The target is an M67 family peptidase from the FCB group, possibly just one domain of it: MRIIFSRLLWEDIRRHSAEGYPEEICGILIGEERGAERRVSRLVRAGNRMEENRRRRYLIEPLELARVERDADARGETLLGFYHSHPDHPPRPSETDLAWAWPFYSYVIQSVVKGEPKEGRCWRLREDGKGFREEEIVVE

The starting binder is a nanobody, numbered sequentially along its chain: DVQLQASGGGSVQAGGSLRLSCVASQNISSFEMVGWYRQVPGSQRERVALILDGTTSYAGSVEGRFTISRDNAKNSIYLQMNNLKPEDSAVYYCRATGDKGYWGQGTQVTVSS

The two are predicted to dock like this:
Amino acid sequence: MRIIFSRLLWEDIRRHSAEGYPEEICGILIGEERGAERRVSRLVRAGNRMEENRRRRYLIEPLELARVERDADARGETLLGFYHSHPDHPPRPSETDLAWAWPFYSYVIQSVVKGEPKEGRCWRLREDGKGFREEEIVVE
Amino acid sequence: DVQLQASGGGSVQAGGSLRLSCVASQNISSFEMVGWYRQVPGSQRERVALILDGTTSYAGSVEGRFTISRDNAKNSIYLQMNNLKPEDSAVYYCRATGDKGYWGQGTQVTVSS
């Protein structure tokens, strides 16, 4: 299980995370899935709606999720998941992240310590819904 | 800790109906999100229907056929499934999420041609 970013896209996640410090930021991962591999082709930075939903402890509302999925499908793309930053915290999911995660999606967490982007890791909800499984990040 | 008990699954012929129930061991009025998911062996759980802060949403494959509801007084979440198809066969799980998230143990639905 792997998620693949170009160097430019990976740096965009890191830059967005640093620009938002000390606040959490988020965005959407769009690309294609083939077998056990997900290849990200574009990012969509969070708008006001996703920031508001973050205050309500979820990254995206179910109706918005459905809309974004339909739009991606119409373009021949797939909504692969989300990214968000952890200011001054490790790139590991919290209990809240687990409670509100949806099946299928990749969740990239980018640690930012004192404004500097550090390690980023990727997680997927386990099939039983009771935890996360790490997904390998590949930067090409 | 909250326990969720799902029931109402069973076998039915295509075109039939079933109603799933999920009863919580404690008051559910504090859960911002409640919902139903389903899983076939070897696949990820998929979203079927959710209520989030009073707003319902459905997977495209079930929209118009399934209806989710909640009854806070009975600590219950329901899924009315009409015009069932063989591809609806799965284990159905209820979920309730607030400060913490909880899953039910699942109830099997089998739809035969």

All structures and binding outcomes here come from computation, not from experiment.

Trial 1 is L52→Y in CDR2, and predicted target engagement falls far below that of the incumbent, the best design so far. The binder's L52 sits against target Y58, P62 and W100, a natural home for an aliphatic side chain. With tyrosine there is no reliable pose, so new contacts can't be read. The longer, rigid ring may simply not fit where leucine does.

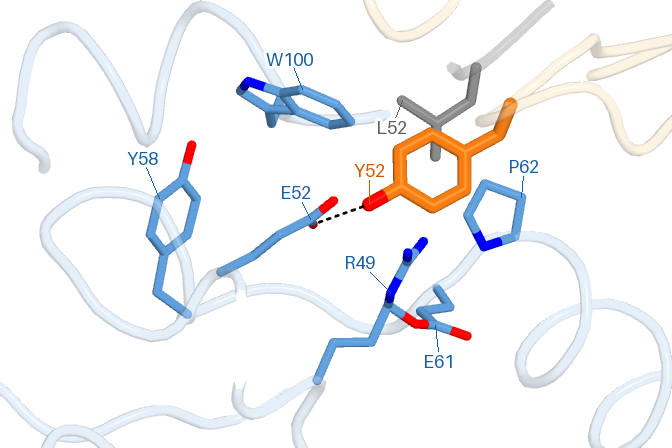
L52→Y, with the old side chain in gray, the new one in orange, and target residues including Y58, P62 and W100 in blue. Dashes in these pictures mark polar contacts in a single prediction; the discussion ignores those that don't recur across predictions.

Trial 2 makes G98→S in CDR3, and the modelled variant looks like a much weaker binder. Glycine hydrogen-bonds to target W100 through its backbone, while the serine version finds no settled position. Glycine allows close approaches and unusual backbone angles, so I suspect that adding a side chain disturbs the loop.

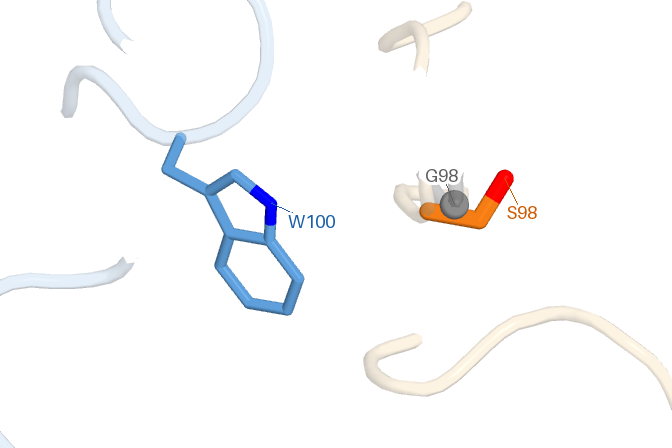
G98→S beside target W100.

Trial 3, with G101→S in CDR3, gives a stronger predicted hit than the incumbent. The glycine only grazes target A99, whereas serine rests against it. Elsewhere, binder Q44 gains a hydrogen bond to the backbone of target F104 and binder R47 gains one to target Y105, while binder T97 loses its bond to the A99 backbone. A small side chain plausibly fills spare room and adjusts how the nanobody sits. G101→S is carried forward.

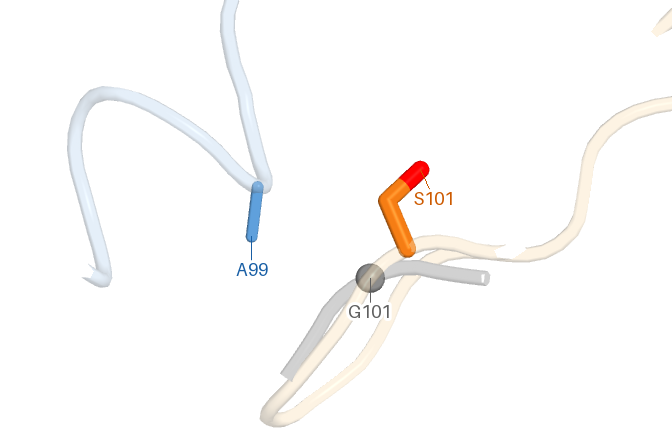
G101→S beside target A99.

Trial 4 introduces M33→F in CDR1, and computed affinity drops sharply. The binder's methionine lies against target W100 and W102, and phenylalanine leaves no dependable pose. An aromatic ring sounds attractive next to tryptophans, but methionine can bend to follow their surfaces in a way that a ring probably cannot.

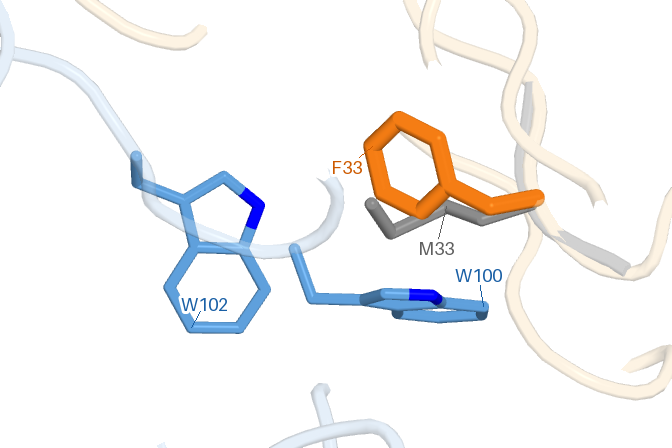
M33→F laid onto the earlier design's pose, with target W100 and W102.

Trial 5 is M33→Y, and its predicted effect on binding is strongly detrimental. Again the methionine's fit against target W100 and W102 gives way to an uncertain complex. Since the ring fares badly with or without a hydroxyl, bulk and rigidity are the likelier problem.

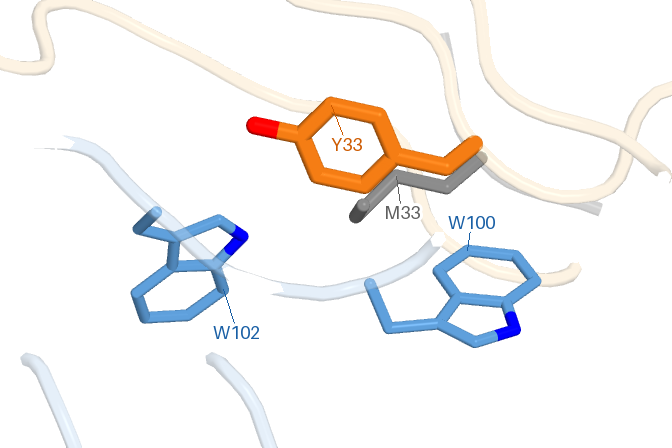
M33→Y with target W100 and W102.

Trial 6 combines D53→E + T97→I, which is expected to make the binder far less sticky toward the target. Binder D53 in CDR2 has no consistent target contact, while T97 in CDR3 leans on target A99 and W100. The variant can't be placed reliably. The larger isoleucine could crowd that spot, but the blame can't be divided between the mutations.

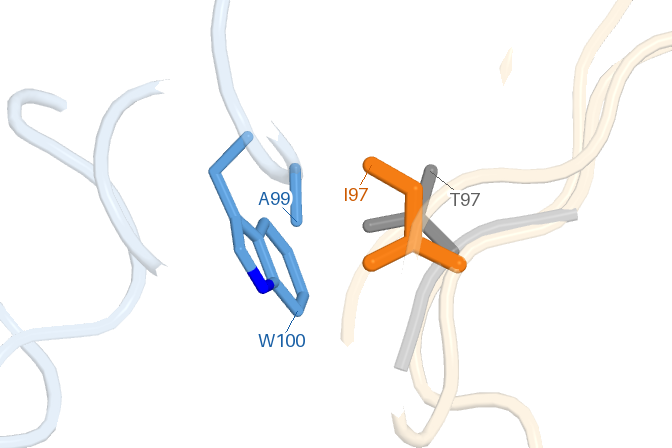
T97→I laid onto the earlier design's pose, with target A99 and W100.

Trial 7 is E32→L in CDR1, and modelled engagement is greatly reduced. The binder's glutamate forms a salt bridge with target R57 and also lies against target W100. Leucine could in principle keep the nonpolar contact but cannot pair with arginine, and no convincing pose emerges. That suggests the charge matters.

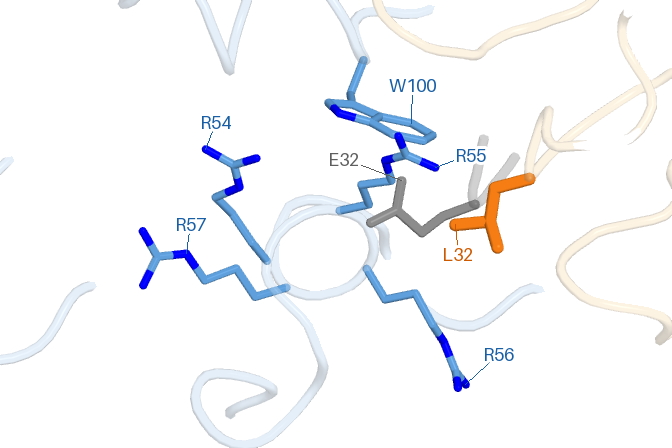
E32→L with target R54, R55, R56, R57 and W100.

Trial 8 pairs L52→E + G98→D, and the variant appears a far weaker binder in the model. In the incumbent, L52 covers target Y58, P62 and W100, and the G98 backbone hydrogen-bonds to target R57 and W100. The variant has no trustworthy pose. One mutation puts charge on a largely nonpolar patch and the other removes a glycine that already resisted change, so either could be responsible.

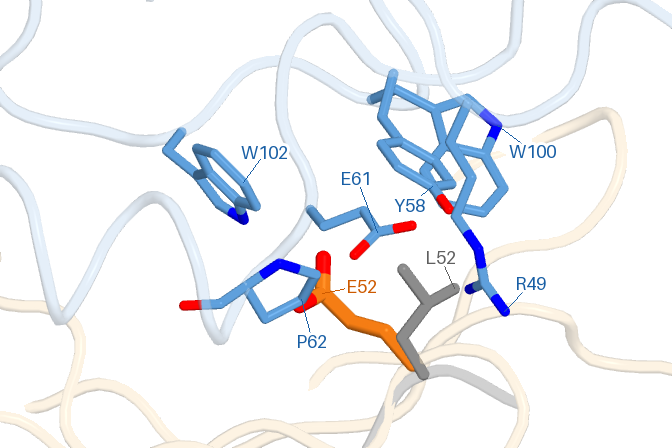
L52→E laid onto the earlier design's pose, with target residues including Y58, P62 and W100.

Trial 9 takes L52→E alone and gives a much weaker predicted hit. The complex is again unresolved, so this mutation is damaging even without G98→D. Burying a carboxylate against target Y58, P62 and W100 is probably costly. Taken with the tyrosine result, the site seems to want a nonpolar side chain of about leucine's size.

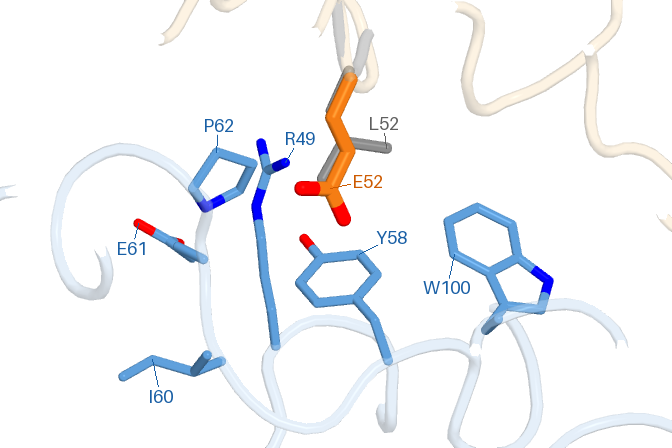
L52→E laid onto the earlier design's pose, with target residues including Y58, I60, P62 and W100.

Trial 10 makes L50→R in CDR2, and predicted affinity decreases steeply. The binder's leucine rests on target W102, and the arginine variant has no clear binding position. Arginine can stack on tryptophan, but here its length and charge presumably suit the space much less well than a compact hydrophobic group.

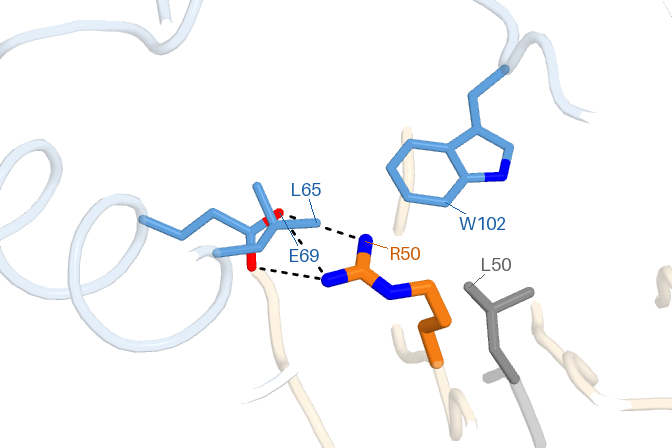
L50→R with target L65, E69 and W102.

Trial 11 combines R95→Y + S101→W in CDR3, with a detrimental effect on computed binding. Binder R95 hydrogen-bonds to the backbone of target A99 and A101, whereas tyrosine makes no lasting contact. Binder position 101 moves from target A99 to W102, and the whole pose shifts. Binder Y37 and R45 now meet target F104, and binder W103 meets target L125. In exchange, binder E32 and M33 come off target W100, and binder Q44 loses its bond to the F104 backbone. The new packing apparently doesn't repay those losses, though neither mutation is isolated.

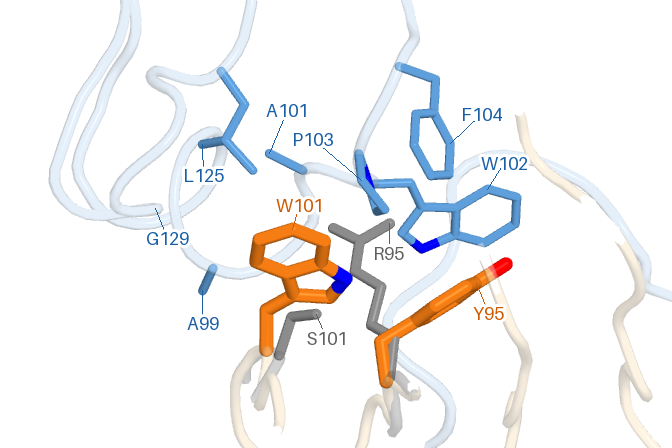
R95→Y + S101→W, with the old binder laid onto the new pose and target residues including A99, A101, W102 and F104.

Trial 12 is D53→N + T56→V in CDR2, which is predicted to make the binder stickier than the incumbent. Position 53 has no regular target contact before or after, and position 56 only brushes target L63 either way. The visible gain is next door, where binder S57 now lies against L63. These contacts don't really explain the improvement. Removing a charge or a hydroxyl may help the loop settle, but neither can be credited separately. Both mutations join G101→S in the incumbent.

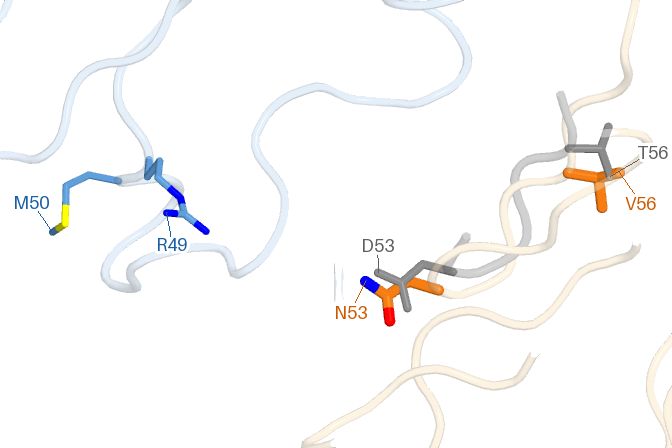
D53→N + T56→V with target R49 and M50.

Trial 13 makes T97→N + S101→A, and predicted engagement falls a long way. Binder T97 rests on target A99 and W100, and binder S101 on A99, but the variant yields no credible pose. Both trials that replace T97 fare badly, hinting that its small, branched shape matters. Each includes another mutation, however, and losing the serine hydroxyl could also count here.

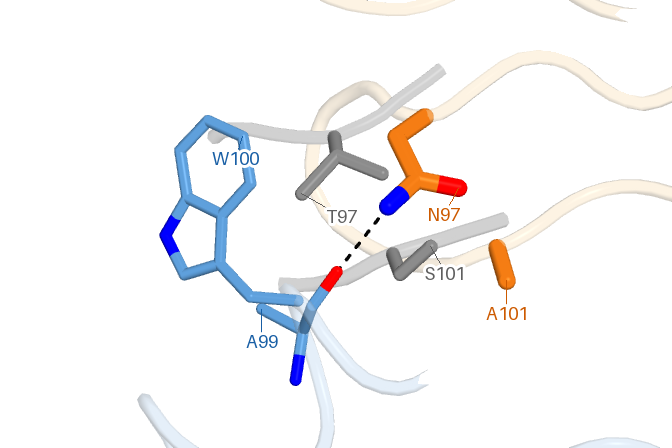
T97→N + S101→A with target A99 and W100.

Trial 14 is R95→L, and the modelled complex points to a much weaker binder. Leucine has no way to replace the arginine's hydrogen bonds to the backbone of target A99 and A101, and the pose becomes uncertain. This stretch runs from the end of a helix into a loop, where exposed carbonyls would be expected to welcome a hydrogen-bond donor.

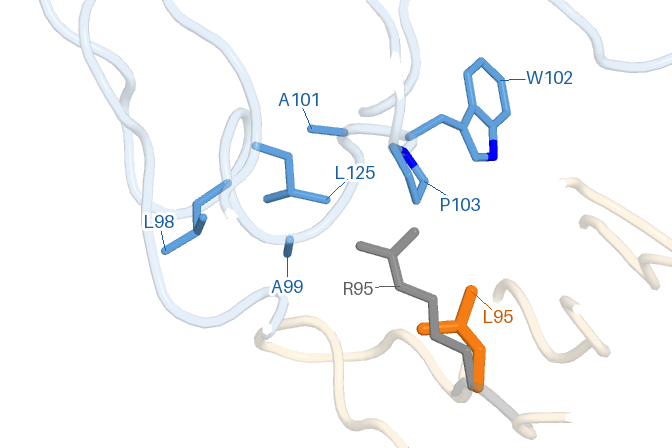
R95→L laid onto the earlier design's pose, with target residues including L98, A99 and A101.

Trial 15, with S57→R in the binder's CDR2, is computed to be a far weaker hit. The serine sits against P62 and L63 on a target helix, and arginine leaves no well-defined complex. A long, charged side chain probably has trouble fitting this close, nonpolar contact.

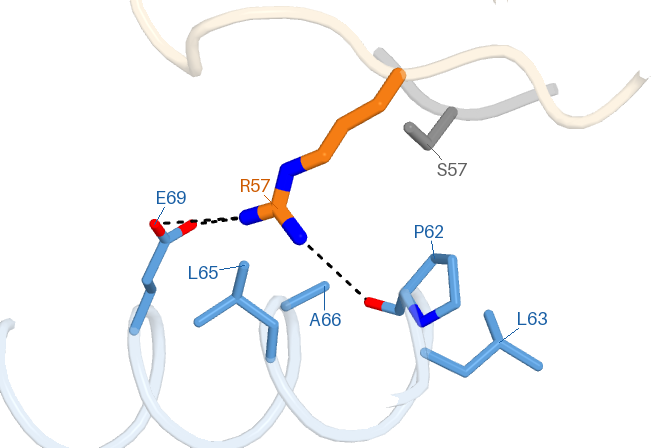
Binder S57→R with target P62, L63, L65, A66 and E69.

Trial 16 introduces R95→K, and expected affinity is much lower. Lysine keeps the hydrogen bond to the backbone of target A99 but not the one to A101. Binder R45 gains contact with target D128, while binder Y37 loses its hydrogen bond and packing with target W102, and binder W103 comes off target P103. Positive charge alone is evidently not enough. Arginine's broad guanidinium group can bridge backbone carbonyls, which would explain why tyrosine, leucine and lysine all seem poor substitutes.

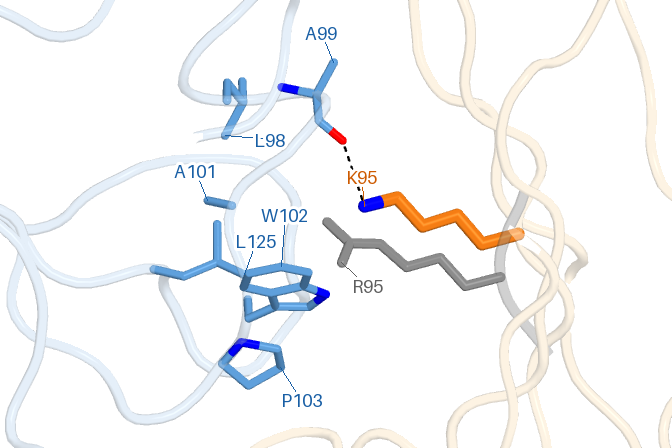
R95→K with target residues including A99, A101, W102 and P103.

Trial 17 is E32→G, and the predicted effect on binding is severely detrimental. Glycine removes the side chain that pairs with target R57 and touches target W100, and the binder can no longer be positioned with confidence. As with leucine, the missing carboxylate is the likely common cause.

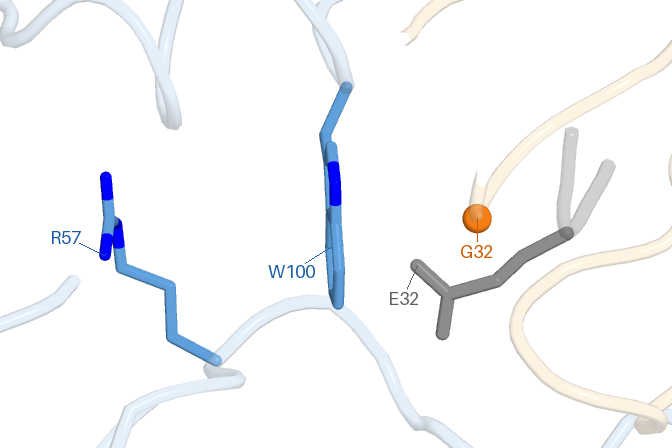
E32→G with target R57 and W100.

The best design overall comes from trial 12 and carries D53→N + T56→V + G101→S. It is predicted to bind far better than the start, although its modelled interface is only moderately confident.

Its sequence is: DVQLQASGGGSVQAGGSLRLSCVASQNISSFEMVGWYRQVPGSQRERVALILNGTVSYAGSVEGRFTISRDNAKNSIYLQMNNLKPEDSAVYYCRATGDKSYWGQGTQVTVSS

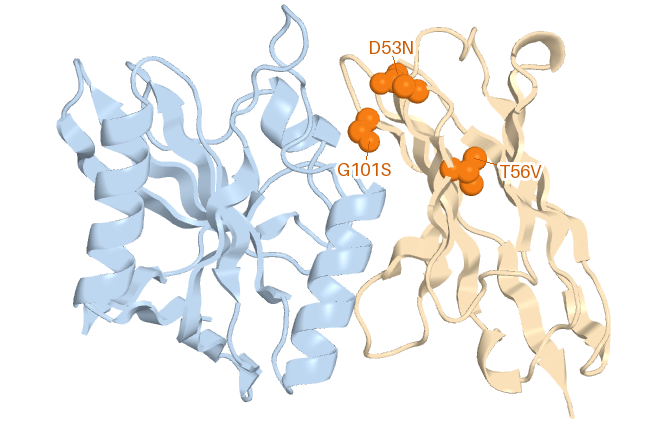
The whole final complex, with the target in pale blue, the binder in pale orange, and side chains that differ from the start as orange spheres.

For this target, the predictions favor medium-sized nonpolar side chains at binder M33, L50 and L52, covering target W100, W102, Y58 and P62. They favor an arginine at binder 95 for the backbone of target A99 and A101, and a glutamate at binder 32 for target R57. Binder D99 also pairs with R57, binder R47 pairs with target E69, and binder Y37, R45 and W103 rest on target P103, though none of these binder residues is varied here.

Close contacts seem to call for small residues: glycine at binder 98, serine at 57 and 101, and, less certainly, threonine at 97. The predictions argue against aromatic rings at binder 33 or 52, charge at 50, 52 or 57, and replacing E32 or R95, even with lysine for the latter. The predicted gains come from modest changes at positions that had little or no contact with the target.